# An antibody Fv against Bacillus subtilis YkzF

The binder covered a helical surface of YkzF, an uncharacterized protein from Bacillus subtilis, where acidic and basic side chains lay among aromatic and aliphatic ones. All structures and outcomes here were computed, and none was measured in the laboratory.

Target sequence, possibly one domain of the protein: MRMSLIGERFTEEEQKLLLNILINHEYAIELLSSEINDIETGTKNVDGTTYKKLVTLYDRFRFEN

Starting Fv: VH: QVQLVQSGAEVKKPGASVKVSCKAFGYTFRAALIHWVRQAPGQGLEWVGWITTVTGEIRYAQKFQGRVTMTRDTSISTAYMELSRLRSDDTAVYYCARVDYSHPPGAARYWGQGTMVTVSS VL: DIQMTQSPSSVSASVGDRVTIACQASQSISSYLNWYQQRPGKAPQLLIYKASTLQSGVPSRFSGSGSGTDFTLTINSLQPEDFATYYCQQSSSATFTFGGGTKLEIK

This is the structural model for those sequences.
Amino acid sequence: MRMSLIGERFTEEEQKLLLNILINHEYAIELLSSEINDIETGTKNVDGTTYKKLVTLYDRFRFEN
Amino acid sequence: QVQLVQSGAEVKKPGASVKVSCKAFGYTFRAALIHWVRQAPGQGLEWVGWITTVTGEIRYAQKFQGRVTMTRDTSISTAYMELSRLRSDDTAVYYCARVDYSHPPGAARYWGQGTMVTVSS
Amino acid sequence: DIQMTQSPSSVSASVGDRVTIACQASQSISSYLNWYQQRPGKAPQLLIYKASTLQSGVPSRFSGSGSGTDFTLTINSLQPEDFATYYCQQSSSATFTFGGGTKLEIK
Repeated sequence: MRMSLIGERFTEEEQKLLLNILINHEYAIELLSSEINDIETGTKNVDGTTYKKLVTLYDRFRFEN
Repeated sequence: QVQLVQSGAEVKKPGASVKVSCKAFGYTFRAALIHWVRQAPGQGLEWVGWITTVTGEIRYAQKFQGRVTMTRDTSISTAYMELSRLRSDDTAVYYCARVDYSHPPGAARYWGQGTMVTVSS
Repeated sequence: DIQMTQSPSSVSASVGDRVTIACQASQSISSYLNWYQQRPGKAPQLLIYKASTLQSGVPSRFSGSGSGTDFTLTINSLQPEDFATYYCQQSSSATFTFGGGTKLEIK
């Protein structure tokens, strides 16, 4: 699936810009932790595959692949 | 909410190996890092390494590279640390500790009771 | 690896005293610093995370401060149950790096 229905409102150029800002922002790891928290508390419902992908992404950000 | 229960004390001779287990109870479905930390008698805390519960990714302290192996079995919520080629200065209490990705991230909120490993001739 | 230097290594104090323990990182760790208390014969217990946030159930006489490289744990009005060893630990990098510990003894 491409980006969410909200993601359709952004061009590919805008998506690349947003990604670059996120990757380089001091809050990136805190945003990932907040998303994981929302899933773990039931505030957001995602499938187990998406949850594991977020955890893996957190590890990549945190542990410098 | 989470309890970590470790395997019992071990007495080993130099050159042997030891495998310590750490079983989690409670809300164990959440992803975590399981850290291993040891403490020689009268000494401070020394980090040994970690393993992730989701992918089994590992990181070892340089001091233990080549002698330590960390594994986990997600079906029984258990992590393992095996230390080989034991010597007397490996005598210590070995702790497992759980670090979550939230609640709070990056801190060891839950600790096992410790496993005494004694290495003597 | 990020080295954590903790001082003093021990301190003697009386009930009611104010005690300050310092922790210094070899490079900036922002506010990613945790404090643990370890009573004799027990596993460590989390006291403070992210430099200054008290873990649930920790008495308000404990406080943490600092950011960057210099951090402080303060115990106001020392109580008998506070005689223990205290460790700082950085959570900025992938490794757990502990300070050498500060043993708090009754005078």

Numbering is sequential along each chain and follows no antibody scheme. At the start, heavy-chain Y101 in CDR-H3 lay against target I36, V55, Y58 and D59, while heavy-chain L33 and W50 and light-chain A94 gathered around target F63. Each step was built on, and compared with, the best design so far, called the reference.

## 1. Heavy-chain L33R + P105G + G106D

With heavy-chain L33R + P105G + G106D, computed binding went up slightly, and this became the reference. In CDR-H1, arginine kept leucine's packing against target F63 and added a salt bridge to target D59. In CDR-H3, D106 formed a salt bridge with target R62 and a hydrogen bond with target Y58, while G105 made no lasting contact. Charge pairing probably helped, though the changes were not separated.

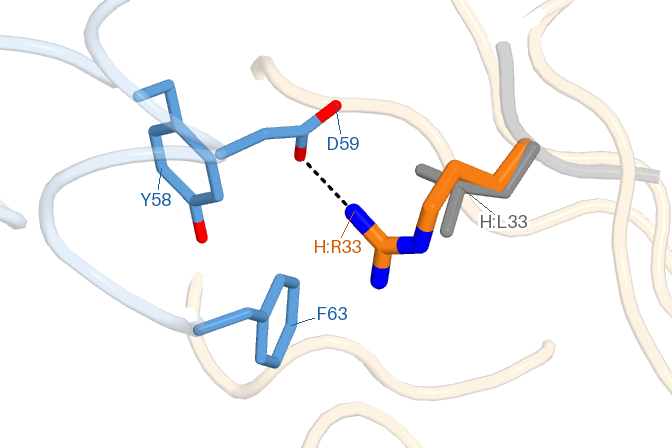
Heavy-chain L33R near target Y58, D59 and F63, with the old side chain gray, the new one orange and target residues blue. The close-ups each come from a single predicted structure, whose polar contacts are dashed; the text follows the consensus of the predictions, so the two can differ.

## 2. Light-chain Y32D + S93Y

Light-chain Y32D + S93Y scored slightly below the reference and was dropped. Position 32 in CDR-L1 traded packing against target R62 for a salt bridge, while position 93 still only grazed target F63. An added charge pair thus did not guarantee a better prediction.

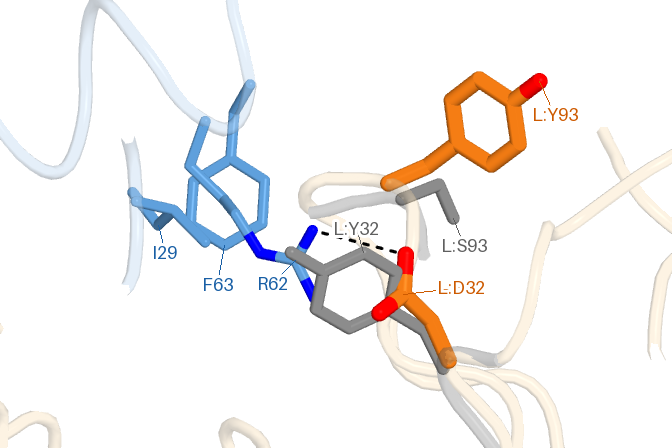
Light-chain Y32D + S93Y with target I29, R62 and F63.

## 3. Heavy-chain H103T + light-chain Y32V + A94L

Heavy-chain H103T + light-chain Y32V + A94L was predicted to bind worse and was set aside. Valine scarcely reached target R62, where tyrosine had packed, and the other changed positions kept similar contacts. Heavy-chain R33 also lost its salt bridge to target D59. Either loss may have mattered.

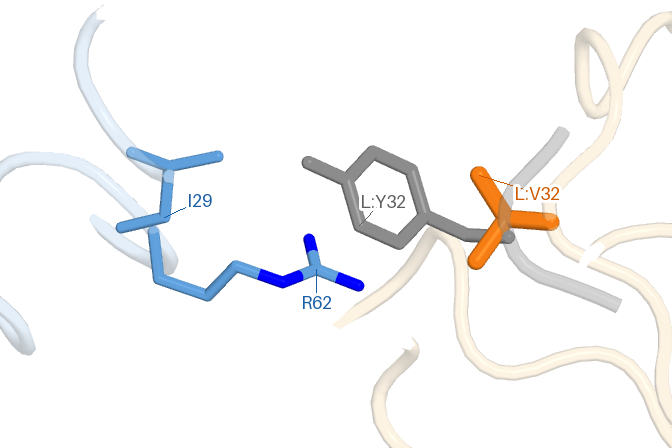
Light-chain Y32V beside target I29 and R62.

## 4. Light-chain S92Y

Light-chain S92Y scored slightly above the reference and replaced it. This CDR-L3 position made a backbone hydrogen bond to target R62 both before and after, so the contacts did not explain the gain.

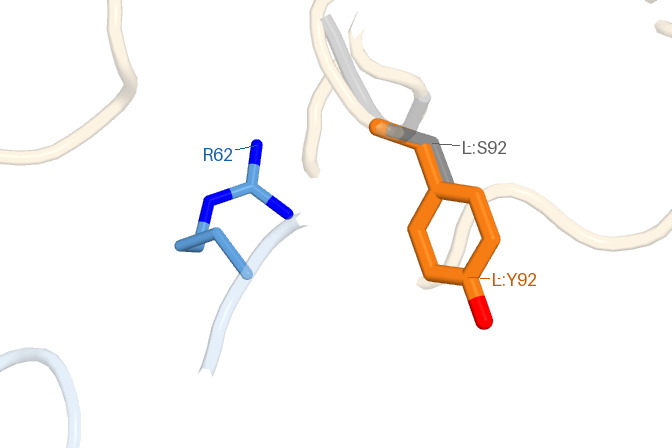
Light-chain S92Y next to target R62.

## 5. Heavy-chain A31V + R33M + T55L

Computed binding went far down with heavy-chain A31V + R33M + T55L, and the reference stayed. Previously, A31 had packed against target V55 and R33 had paired with target D59. The variant could not be placed reliably on the target, so its contacts were unknown. Lost charge at 33 or crowding at 31 were possible causes.

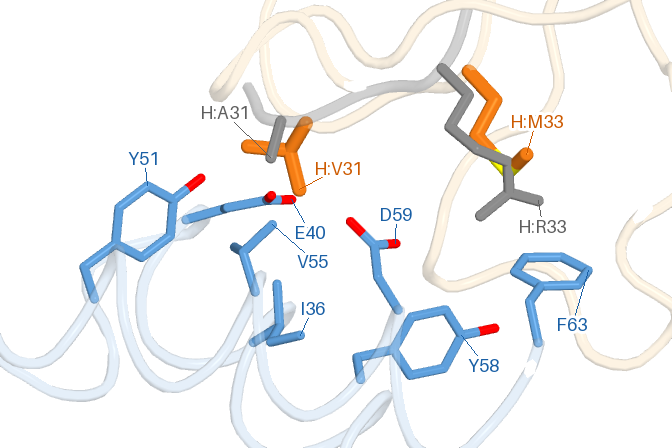
Heavy-chain A31V + R33M among target residues including E40, Y51, V55, D59 and F63.

## 6. Heavy-chain D106S

Heavy-chain D106S was predicted to bind worse and was not kept. Serine hydrogen-bonded to target Y58 and R62 but could not reproduce aspartate's salt bridge to the arginine. This lone change suggested that negative charge offered more here than polarity alone.

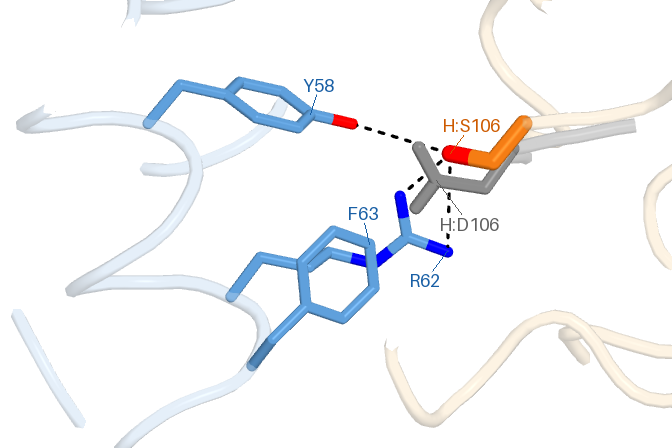
Heavy-chain D106S with target Y58, R62 and F63.

## 7. Heavy-chain V54Q + light-chain Y92E

Heavy-chain V54Q + light-chain Y92E scored about level with the reference, which was retained. In CDR-H2, glutamine lay against target K52 as valine had. Glutamate added a salt bridge to target R62, but as in step 2, another acid beside that arginine came with no net gain.

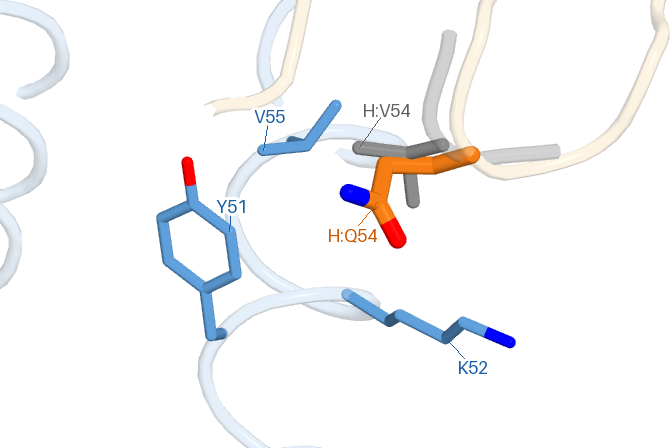
Heavy-chain V54Q near target Y51, K52 and V55.

## 8. Heavy-chain D106G + light-chain T53N

After heavy-chain D106G + light-chain T53N, computed binding went down, and the pair was discarded. Glycine gave up the salt bridge to target R62 and the contacts with target Y58. Light-chain position 53 had no stable contact in either form, so the missing aspartate was the likelier cause, consistent with step 6.

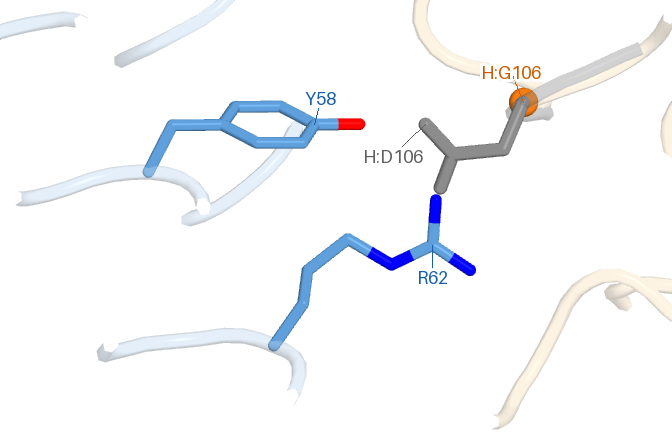
Heavy-chain D106G beside target Y58 and R62.

## 9. Heavy-chain Y101I + P104H

Heavy-chain Y101I + P104H scored below the reference and was dropped. Tyrosine had spanned target I36, V55, Y58 and D59 and hydrogen-bonded to the last, whereas isoleucine packed only against target Y58. Histidine found no steady partner. The broad ring and its hydroxyl were probably missed, although Y101I was not tested alone.

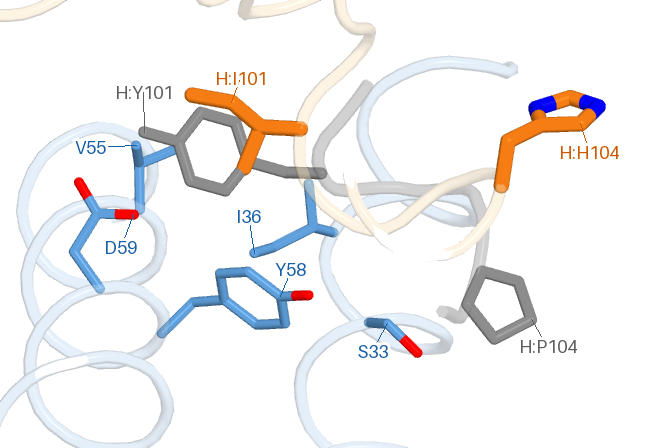
Heavy-chain Y101I + P104H with target S33, I36, V55, Y58 and D59.

## 10. Heavy-chain R33S + D106G

Heavy-chain R33S + D106G was predicted to bind worse, leaving the reference in place. These small, neutral residues lost the salt bridges to target D59 and R62. Heavy-chain T55 picked up a hydrogen bond to target D59, apparently too little to compensate.

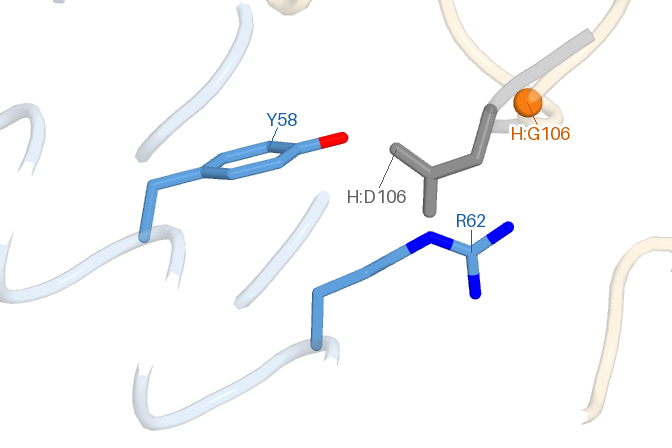
Heavy-chain D106G shown with target Y58 and R62.

## 11. Light-chain T53N + S91D

With light-chain T53N + S91D, computed binding went up, and both changes were carried forward. N53 made no steady contact, and D91 kept serine's backbone hydrogen bond to target R62. CDR-H3 contacts shifted: heavy-chain P104 settled against target E30 and S33, while heavy-chain D106 left target Y58. Negative charge near target R62 may have helped, but D91 formed no salt bridge and neither change was isolated.

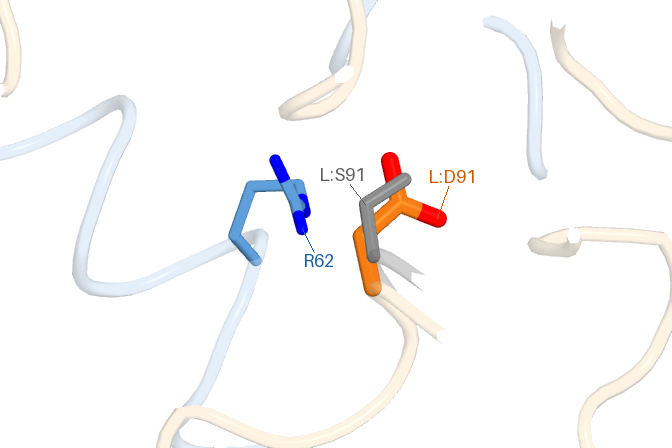
Light-chain S91D next to target R62.

## 12. Heavy-chain V54Y + light-chain Y92S + F96T

Heavy-chain V54Y + light-chain Y92S + F96T scored below the new reference and was set aside. Y54 reached target Y51 as well as K52, but T96 lost phenylalanine's packing against target F63, and Y92S reversed step 4. The light-chain changes may have outweighed the added packing.

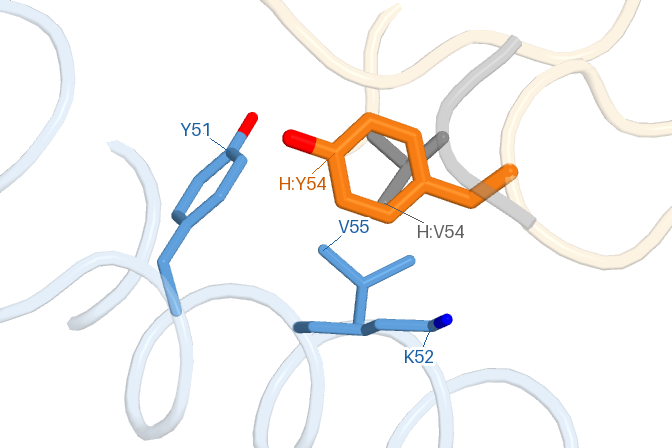
Heavy-chain V54Y near target Y51, K52 and V55.

## 13. Heavy-chain R33Y

Heavy-chain R33Y was predicted to bind far worse and was discarded. Tyrosine still packed against target F63, but offered target D59 a hydrogen bond in place of a salt bridge. So large a fall from one change pointed to the positive charge, in agreement with the methionine and serine variants.

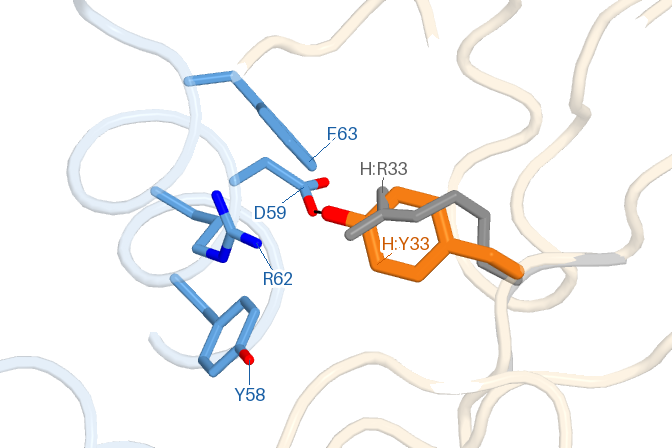
Heavy-chain R33Y with target Y58, D59, R62 and F63.

## 14. Light-chain D91Y

Computed binding went down with light-chain D91Y, so aspartate stayed. The backbone hydrogen bond to target R62 survived, while heavy-chain R30 and A31 lost contacts with target E40. Lost charge or added bulk might have shifted the Fv, but the local contacts did not settle the cause.

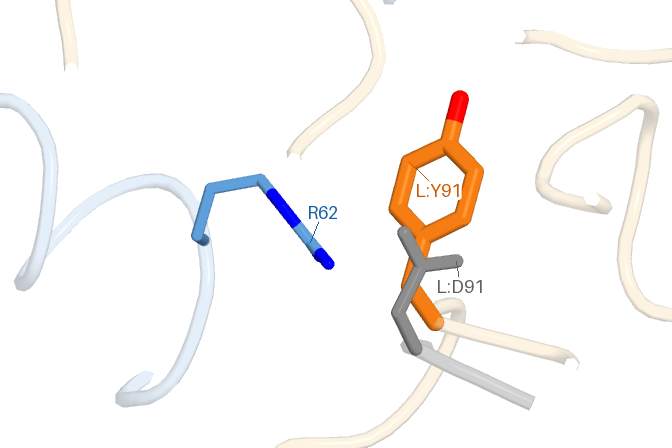
Light-chain D91Y beside target R62.

## 15. Light-chain A94I

Light-chain A94I left computed binding about unchanged and was not adopted. Isoleucine rested against target F63 as alanine had, and its extra hydrophobic surface brought no evident benefit.

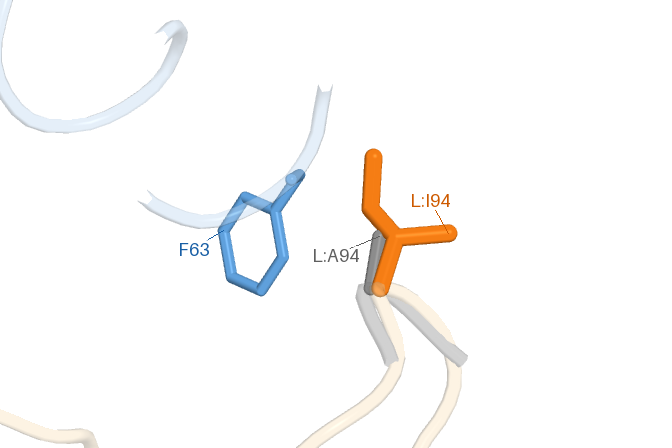
Light-chain A94I next to target F63.

## 16. Heavy-chain W50F + V54P

Heavy-chain W50F + V54P scored below the reference and was dropped. The smaller ring at 50 no longer held contact with target F63, and proline packed against target V55 where valine had met target K52. Lost aromatic packing and proline's constraint on the CDR-H2 backbone were both plausible costs.

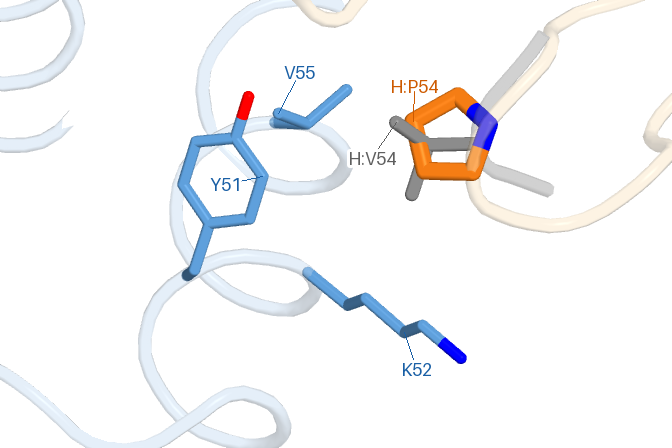
Heavy-chain V54P with target Y51, K52 and V55.

## 17. Heavy-chain W50L

Heavy-chain W50L was predicted to bind worse, and tryptophan was retained. Leucine, like phenylalanine, failed to keep the contact with target F63. Hydrophobicity alone seemed insufficient without the reach of tryptophan's larger ring system.

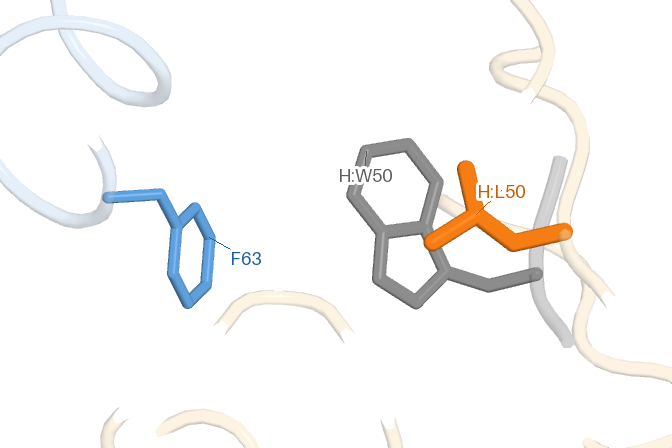
Heavy-chain W50L near target F63.

## 18. Light-chain A94S

Light-chain A94S scored about the same as the reference and was not carried forward. Serine preserved the packing against target F63. Together with step 15, this suggested a position that tolerated some variation in size and polarity.

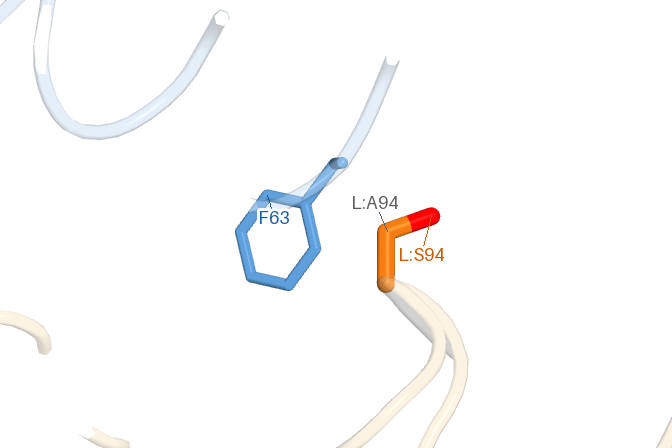
Light-chain A94S beside target F63.

## 19. Heavy-chain A31D + light-chain A94H

With heavy-chain A31D + light-chain A94H, computed binding went far down, and the reference stood. D31 put a negative charge beside target E40 and lost alanine's backbone hydrogen bond to it, along with the packing against target V55. H94 still touched target F63, though heavy-chain R33 no longer packed there. Repulsion was a likely contributor, but a cost from histidine could not be excluded.

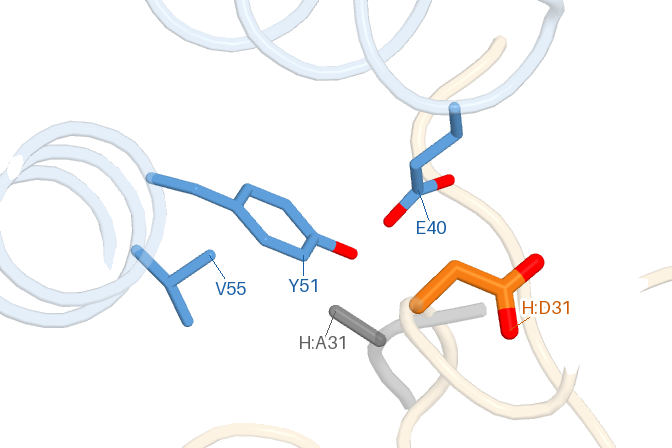
Heavy-chain A31D with target E40, Y51 and V55.

## The final design

The best design was the reference from step 11, carrying heavy-chain L33R + P105G + G106D and light-chain T53N + S91D + S92Y. It was predicted to bind far better than the starting Fv, with moderate confidence in the modelled interface.

Final Fv: VH: QVQLVQSGAEVKKPGASVKVSCKAFGYTFRAARIHWVRQAPGQGLEWVGWITTVTGEIRYAQKFQGRVTMTRDTSISTAYMELSRLRSDDTAVYYCARVDYSHPGDAARYWGQGTMVTVSS VL: DIQMTQSPSSVSASVGDRVTIACQASQSISSYLNWYQQRPGKAPQLLIYKASNLQSGVPSRFSGSGSGTDFTLTINSLQPEDFATYYCQQDYSATFTFGGGTKLEIK

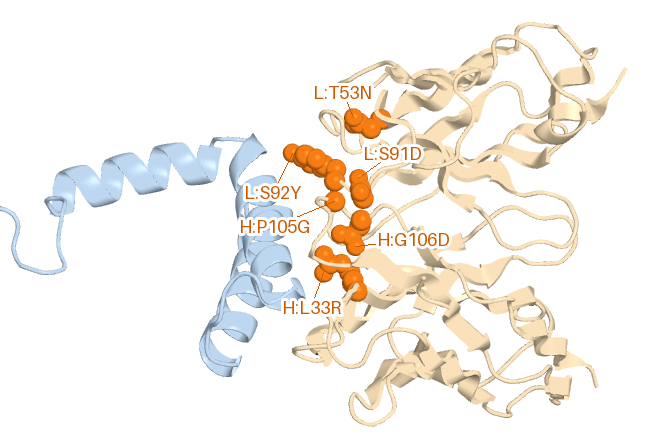
The whole final complex, with the target pale blue, the binder pale orange and side chains that differ from the start as orange spheres.

## What this target wants from a binder

The predictions favored complementary charges: arginine at heavy-chain 33 facing target D59, and aspartate at heavy-chain 106 facing target R62. Nearby, they preferred aspartate to tyrosine at light-chain 91 and, slightly, tyrosine to serine at light-chain 92.

They also favored large aromatic side chains, most clearly heavy-chain W50 against target F63. Support for light-chain F96 against the same ring, and for heavy-chain Y101 across target I36, V55, Y58 and D59, came from combined changes and was less certain. Light-chain 94 accepted alanine, serine or isoleucine about equally.

The predictions argued against neutralizing heavy-chain 33 or 106, shrinking those aromatics and, more tentatively, replacing heavy-chain A31 with a bulkier or acidic residue near target E40. Variants with extra salt bridges to target R62 from light-chain 32 or 92 showed no computed gain.